A helical minibinder against the ribonuclease VapC

The starting design was a 75-residue minibinder that laid its long first helix across the ribonuclease VapC from Pseudomonadota.

Target: MPATSRRLLLDVNVWVALLDEQHVHNQAAIALWQRPGLRIATCPLTENGALRICAMPGLGRGRPASLATIRAAMQRACGDVDHQFWPDALSLIRGDALDFSRISGHNQITDAYLLALAVHHGGALASFDQRIALSAVRSATPDHLLLL

Starting binder: DEEEEEEEEEQRRQDQLLILQVFYIIINRFKRRNKNDPEAQRLYNRAIRLIKKLRKGYSKEAFEELERLIREFRR

Structure prediction before any mutation:
């Protein structure tokens, strides 16, 4: 099953691109949103991350929207599509979902977790980050990752 | 005071712009899903005109009309 046919766990960077009209990837995120049959997921880390990043003071783009409004924006976007919330189901220090010998840097941990979580739920991770390490996630195949 | 009022107005404006971005996302998906429906195209055209107007400056009447139109997109 190709990633485009699976429920997509949207990485934080996809939410950030979608909600910021001036983002370099805004049009790519909107194109994803328009795909026929789009089904999405969020999880605690992506909801937390999207809220935090969207609320950060802008780097030259002015004041961010309030947390309450960002939350409402995400709620409304999720209501526009087939959305599921996926609870955390994996321990990185108990079990073997990740092969830590294949994680080369500290900045890969969250992406590897999100990919493993998507595999766990039978979905795929959608992300703009080209550095996601498929080999670090024991059960992941290319069909579990949609690079945008 | 004047500084507090300016900060509150700027915050309200940034909040409004984010809400408009979400409406923009929704109407583009609606247009794509209903490309062969003339009524859907009329609703889209009206919504996009309101979004462009509201990006230039807030109007309570225009914002409320846009919210009503967005509700019709669920038909």
């Amino acid at each position: 099953m190709p990633a485009t046919s699976r429920r997509l766990l949207l990485d934080v960077n996809v939410w950030v691109a979608l909600l910021d009209e001036q983002h370099v990837h805004n049009q790519a995120a909107i194109a994803l949103w328009q795909r026929p049959g789009l089904r999405i997921a969020t999880c605690p880390l992506t909801e937390n991350g999207a809220l935090r990043i969207c609320a950060m003071p802008g780097l030259g783009r002015g004041r961010p929207a309030s947390l309450a409004t960002i939350r409402a924006a995400m709620q409304r976007a999720c209501g526009d599509v087939d959305h599921q919330f996926w609870p955390d189901a994996l321990s990185l220090i108990r079990g073997d979902a990740l092969d830590f010998s294949r994680i080369s840097g500290h900045n890969q941990i969250t992406d590897a977790y999100l990919l493993a979580l998507a595999v766990h739920h039978g979905g795929a991770l959608a992300s703009f980050d080209q550095r996601i390490a498929l080999s670090a996630v024991r059960s992941a195949t290319p069909d579990h990752l949609l690079l945008l | 005071d004047e500084e507090e009022e300016e900060e509150e107005e700027e915050q309200r404006r940034q909040d409004q712009l984010l809400i408009l971005q979400v409406f923009y996302i929704i109407i583009n998906r609606f247009k794509r899903r209903n490309k062969n429906d003339p009524e859907a195209q009329r609703l889209y055209n009206r919504a996009i005109r309101l979004i462009k107007k509201l990006r230039k400056g807030y109007s309570k009447e225009a914002f409320e009309e846009l919210e009503r139109l967005i509700r019709e997109f669920r038909r």

Every structure and binding outcome here came from prediction rather than measurement.

At one end of the interface, the binder's Gln11 and Asp15 hydrogen-bonded to the target's stretch from Arg63 to Thr69. In the middle, its Leu18 nestled among the target's Leu19, Ala65, Thr69, Ile70 and Ala73. Farther along, its Ile25 met the target's Leu18 and Trp33, and its Arg29 paired with the target's Asp80. Each round mutated the template, the best design up to that point.

Swapped into the template in round 1, glutamine 11 to valine and aspartate 15 to glutamate greatly impaired predicted binding. Glu15 kept the hydrogen bonds to the target's Ser66 and Thr69, but Val11 could not replace those to its Arg63 and Pro64 backbone. That loss, or the longer reach of glutamate, may have been responsible.

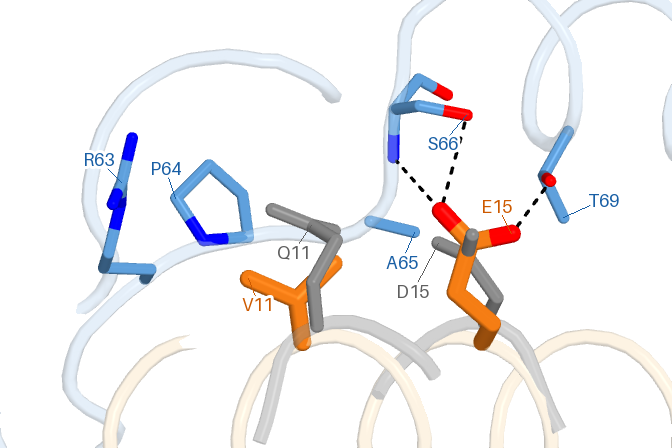
Aspartate 15 to glutamate and glutamine 11 to valine, with old side chains gray, new ones orange, and the target's Arg63, Pro64, Ser66 and Thr69 blue. Throughout, dashed lines are the polar contacts of just the one model drawn; some don't hold up in repeat predictions, and the text doesn't count them.

In round 2, glutamate 10 to methionine, isoleucine 19 to leucine, isoleucine 25 to tyrosine and arginine 29 to tyrosine were together predicted to be very detrimental. Tyr25 found new hydrogen bonds, but both tyrosines let go of the target's Trp33, and Tyr29 could not form the salt bridge to its Asp80. Those losses plausibly outweighed the gain.

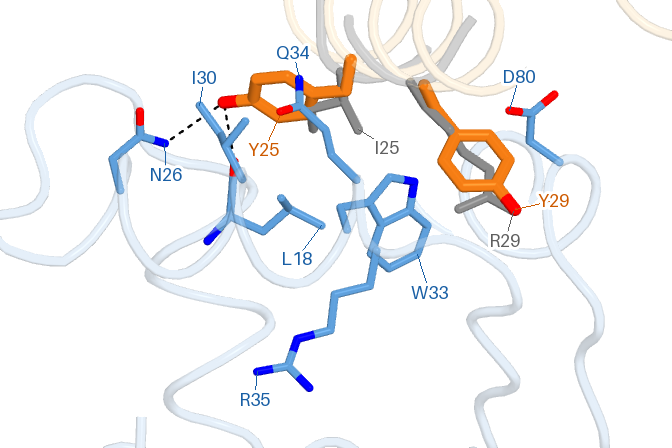
Arginine 29 and isoleucine 25 to tyrosine, near the target's Leu18, Trp33, Gln34 and Asp80.

For round 3, with glutamine 21 to serine, phenylalanine 23 to tyrosine, tyrosine 24 to lysine and asparagine 28 to leucine, the model expected binding to rise. Tyr23 added a hydrogen bond to the target's Arg76, and Leu28 rested against its Gln34. Ser21 gave up a hydrogen bond to the target's backbone, and Lys24 made no lasting contact. No one mutation could be credited, and all four entered the template.

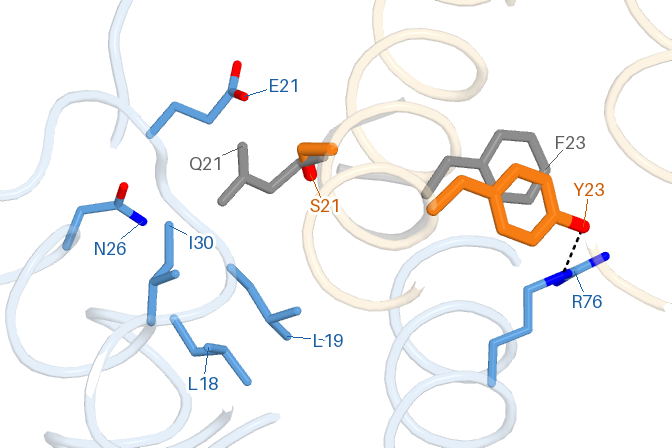
Glutamine 21 to serine and phenylalanine 23 to tyrosine, with the target's Leu18, Glu21 and Arg76.

When round 4 made aspartate 15 to methionine, valine 22 to isoleucine, isoleucine 26 to tyrosine and leucine 28 to tyrosine, predicted binding went far down. No reliable complex emerged, so the cause stayed open, although methionine could hardly have reproduced the hydrogen bonds of Asp15.

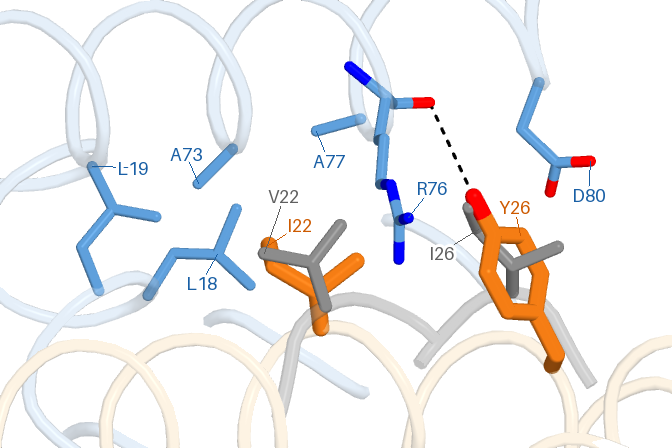
Valine 22 to isoleucine and isoleucine 26 to tyrosine, by the target's Ala73, Arg76, Ala77 and Asp80.

With glutamine 14 to methionine and leucine 18 to isoleucine in round 5, the binder was expected to bind less avidly. Met14 still lay against the target's Arg63, but Ile18 no longer reached its Thr69 or Ala73. Isoleucine branches closer to the backbone and perhaps filled this hydrophobic site less well.

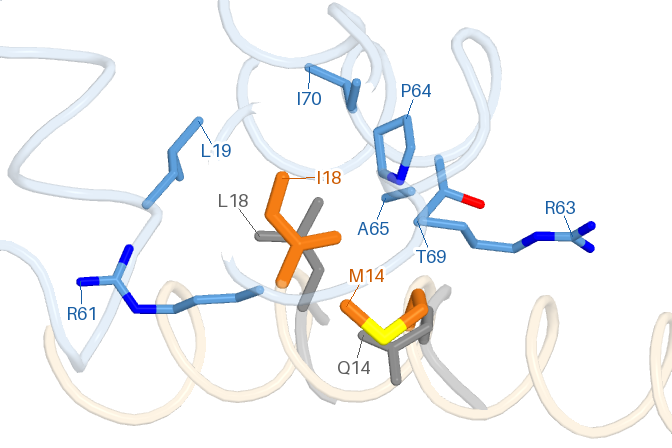
Leucine 18 to isoleucine and glutamine 14 to methionine, with the target's Leu19, Arg63, Thr69 and Ile70.

The round 6 mutations, glutamate 10 to glutamine, glutamine 14 to isoleucine, isoleucine 26 to phenylalanine and glutamate 67 to proline, compromised predicted affinity. Ile14 and Phe26 extended their packing to the target's Ala65 and Ala77, respectively. Pro67, however, removed a salt bridge to its Arg76 and may have strained the binder's third helix.

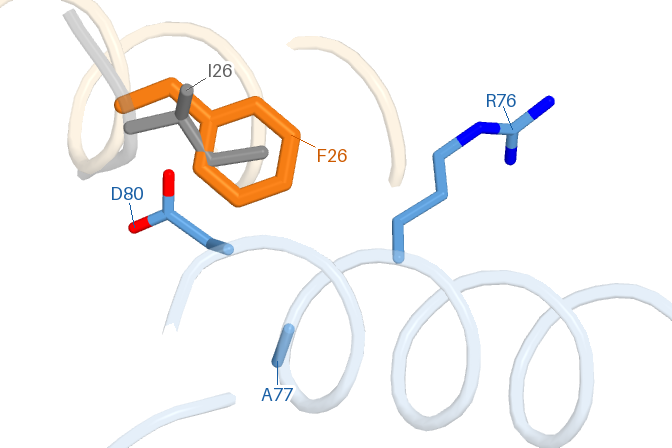
Isoleucine 26 to phenylalanine, against the target's Arg76, Ala77 and Asp80.

Introduced in round 7, leucine 28 to lysine and arginine 55 to glutamate left predicted binding about the same, and neither was kept. Lys28 leaned on the target's Gln34 as leucine had. Position 55 lost its salt bridge to the target's Glu21, but the binder's Lys24 formed one instead, which may have compensated.

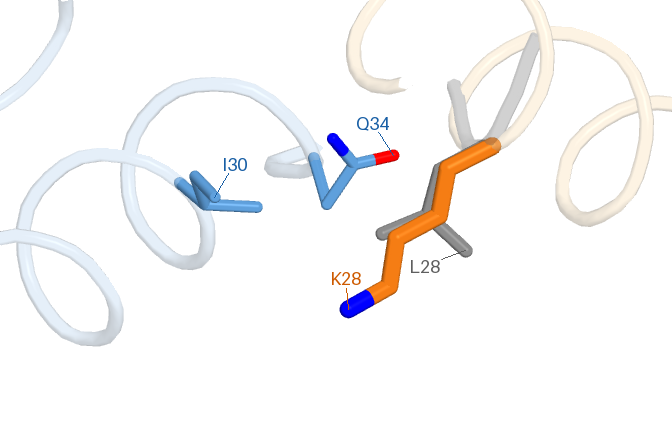
Leucine 28 to lysine, beside the target's Ile30 and Gln34.

In round 8, glutamate 7 to tyrosine, aspartate 15 to glutamate, isoleucine 19 to valine and arginine 74 to aspartate looked highly detrimental in the model. Ile19 had touched the target's Thr69, Ala72, Ala73 and Arg76, whereas the shorter valine only grazed Thr69. Tyr7 gained packing on the target's Arg63, and Asp74 a salt bridge to its Arg76. Glu15 again kept its hydrogen bonds, so any harm it did was not evident from them.

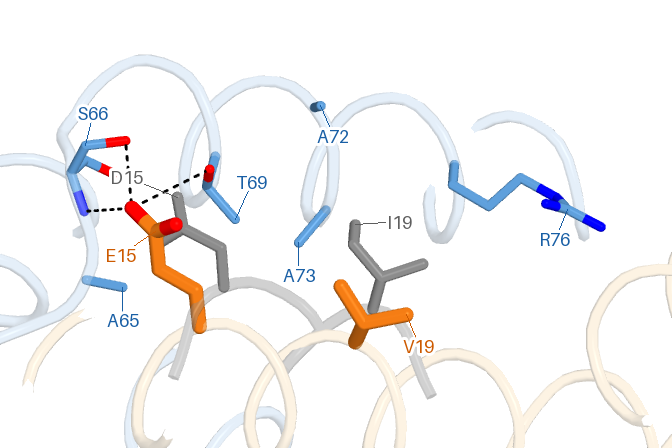
Aspartate 15 to glutamate and isoleucine 19 to valine, with the target's Ser66, Thr69, Ala72 and Ala73.

For leucine 18 to isoleucine with arginine 32 to methionine, in round 9, the model expected binding to fall. Ile18 once more missed the target's Thr69, and Met32 drew away from its Gln34. The recurrence with a different partner mutation cast suspicion on isoleucine.

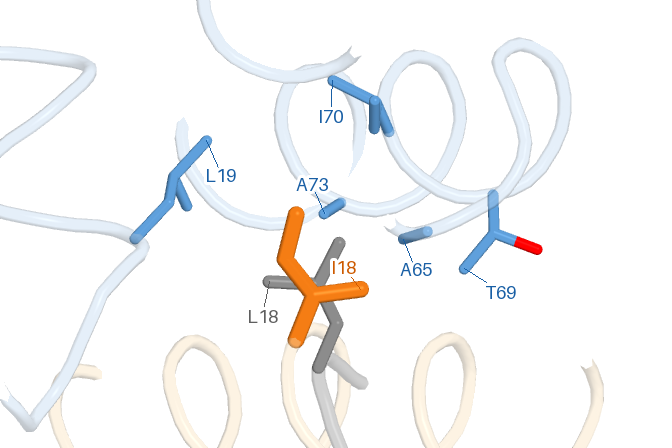
Leucine 18 to isoleucine, among the target's Leu19, Ala65, Thr69, Ile70 and Ala73.

When round 10 made aspartate 15 to lysine and leucine 18 to tyrosine, computed binding dropped steeply. Lys15 lost the hydrogen bonds to the target's Ser66 and Thr69, and Tyr18 lost touch with its Ala73. The binder's Gln11 also came away from the target's Arg63 and Pro64, suggesting that the whole polar anchor had loosened.

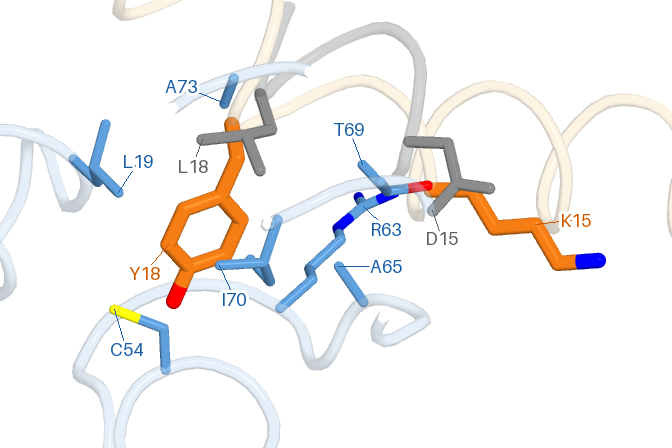
Leucine 18 to tyrosine and aspartate 15 to lysine, near the target's Arg63, Ala65, Thr69 and Ile70.

With glutamine 14 to asparagine, aspartate 15 to valine, leucine 28 to isoleucine and arginine 29 to lysine, the round 11 binder was predicted to bind much less avidly. The model could not place it convincingly. Valine cannot hydrogen-bond through its side chain, and lysine may not match arginine's simultaneous hold on the target's Asp80 and the backbone of its Trp33 and Arg35.

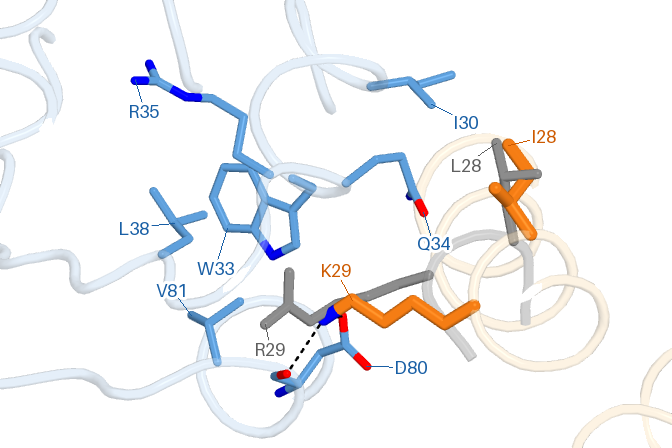
Arginine 29 to lysine and leucine 28 to isoleucine, with the target's Trp33, Gln34, Arg35 and Asp80.

The round 12 mutations, leucine 18 to tyrosine and arginine 55 to lysine, lowered predicted affinity. Tyr18 lost the target's Leu19, and Lys55 its Glu21. Since round 7 had tolerated losing that salt bridge, the bulky tyrosine seemed the likelier cause. The fall was smaller than in round 10, which suggested that Lys15 had done additional harm there.

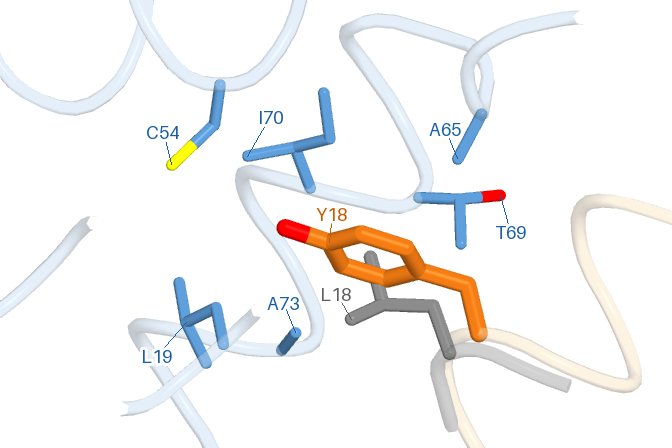
Leucine 18 to tyrosine, among the target's Leu19, Ala65, Thr69, Ile70 and Ala73.

Placed in the template in round 13, glutamine 14 to alanine, leucine 18 to alanine, isoleucine 19 to threonine and arginine 74 to alanine impaired modelled binding. Ala14 still touched the target's Arg63, but Ala18 and Thr19 only brushed the surface around its Thr69, probably leaving the hydrophobic centre underfilled.

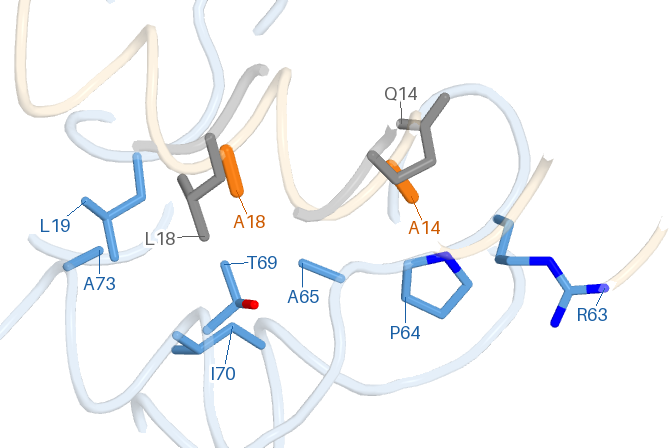
Leucine 18 and glutamine 14 to alanine, with the target's Leu19, Arg63, Ala65 and Thr69.

In round 14, valine 22 to isoleucine, tyrosine 23 to proline, isoleucine 26 to histidine and arginine 55 to tyrosine were predicted to be severely detrimental. There was no trustworthy complex to inspect. A proline in the middle of the binding helix was one suspect, as was crowding by Ile22 where valine had met the target's Ala73 and Ala77.

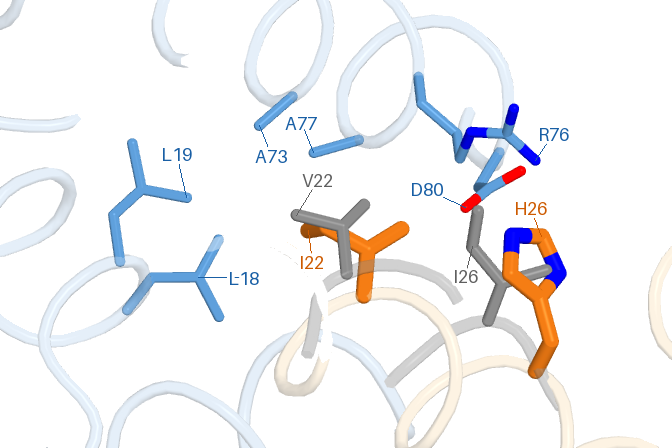
Valine 22 to isoleucine and isoleucine 26 to histidine, by the target's Ala73, Arg76, Ala77 and Asp80.

For arginine 33 to leucine and isoleucine 70 to methionine, in round 15, the model expected binding to rise. Neither old side chain had held the target steadily. Leu33 now sat against its Pro36, Met70 grazed its Arg76, and the binder's Arg29 regained packing on its Trp33. The added nonpolar contact at the edge was a plausible reason, though the mutations were never separated. Both joined the template.

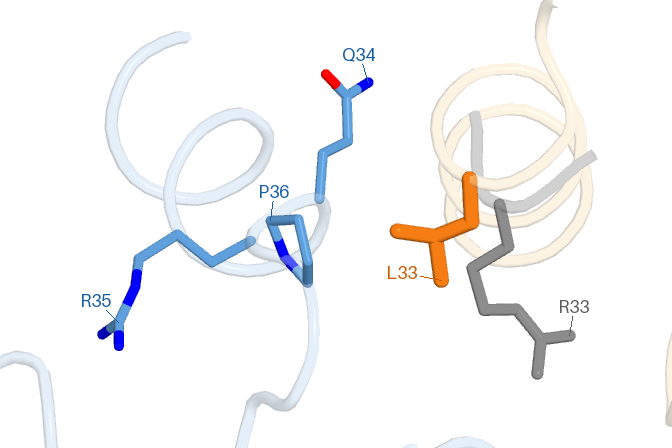
Arginine 33 to leucine, beside the target's Gln34, Arg35 and Pro36.

When round 16 made leucine 18 to methionine, leucine 28 to asparagine, arginine 55 to histidine and methionine 70 to glutamate, predicted binding went sharply down. Met18 lost the target's Leu19, His55 gave up the salt bridge to its Glu21, and Glu70 made no stable contact. These modest changes did not fully explain so large a fall.

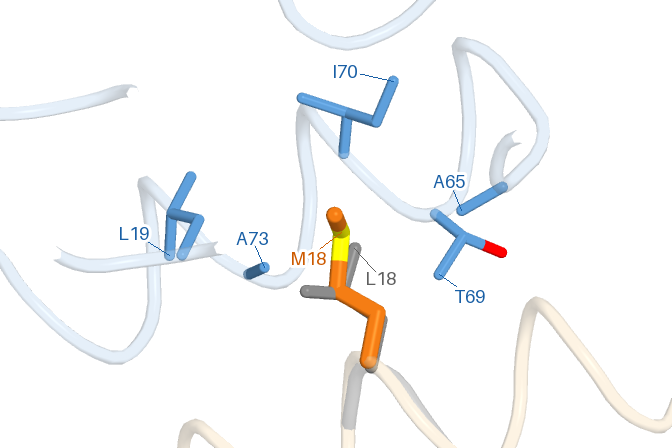
Leucine 18 to methionine, among the target's Leu19, Ala65, Thr69, Ile70 and Ala73.

The best design overall came from round 15. It carried Ser21, Tyr23, Lys24, Leu28, Leu33 and Met70, and was predicted to bind better than the start, with a confidently modelled interface.

Final binder: DEEEEEEEEEQRRQDQLLILSVYKIIILRFKRLNKNDPEAQRLYNRAIRLIKKLRKGYSKEAFEELERLMREFRR

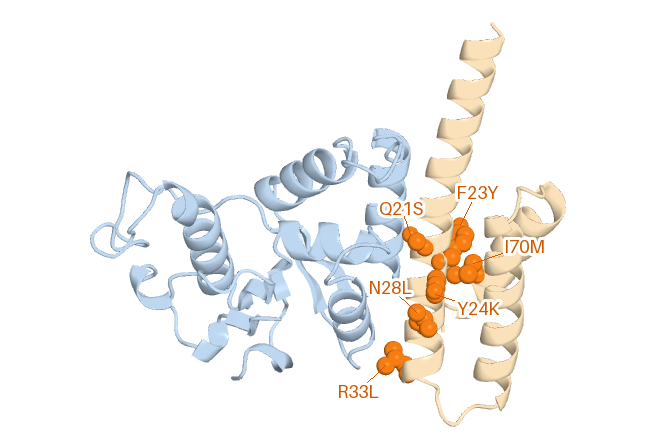
The whole final complex, with the target pale blue, the binder pale orange and side chains that differ from the start as orange spheres.

The predictions favored a helix with a hydrophobic centre between polar anchors, though mutations always came in groups, so each preference was an inference. At one end, the target's stretch from Arg63 to Thr69 suited the hydrogen bonding of the binder's Gln11 and short, acidic Asp15; every design that replaced Asp15 fared far worse, even with glutamate. The centre favored leucine at binder position 18 over isoleucine, methionine, tyrosine or alanine, with aliphatic Ile19, Val22, Ile25 and Ile26 alongside. At the other end, Arg29 held the backbone around the target's Trp33.

The gains came with changes around this core, including an aromatic Tyr23 against the target's Arg76 and a nonpolar Leu33 against its Pro36, while binder positions 28 and 55 appeared more forgiving. The predictions argued against disturbing either anchor, shrinking or enlarging the central side chains, and putting proline into the helices.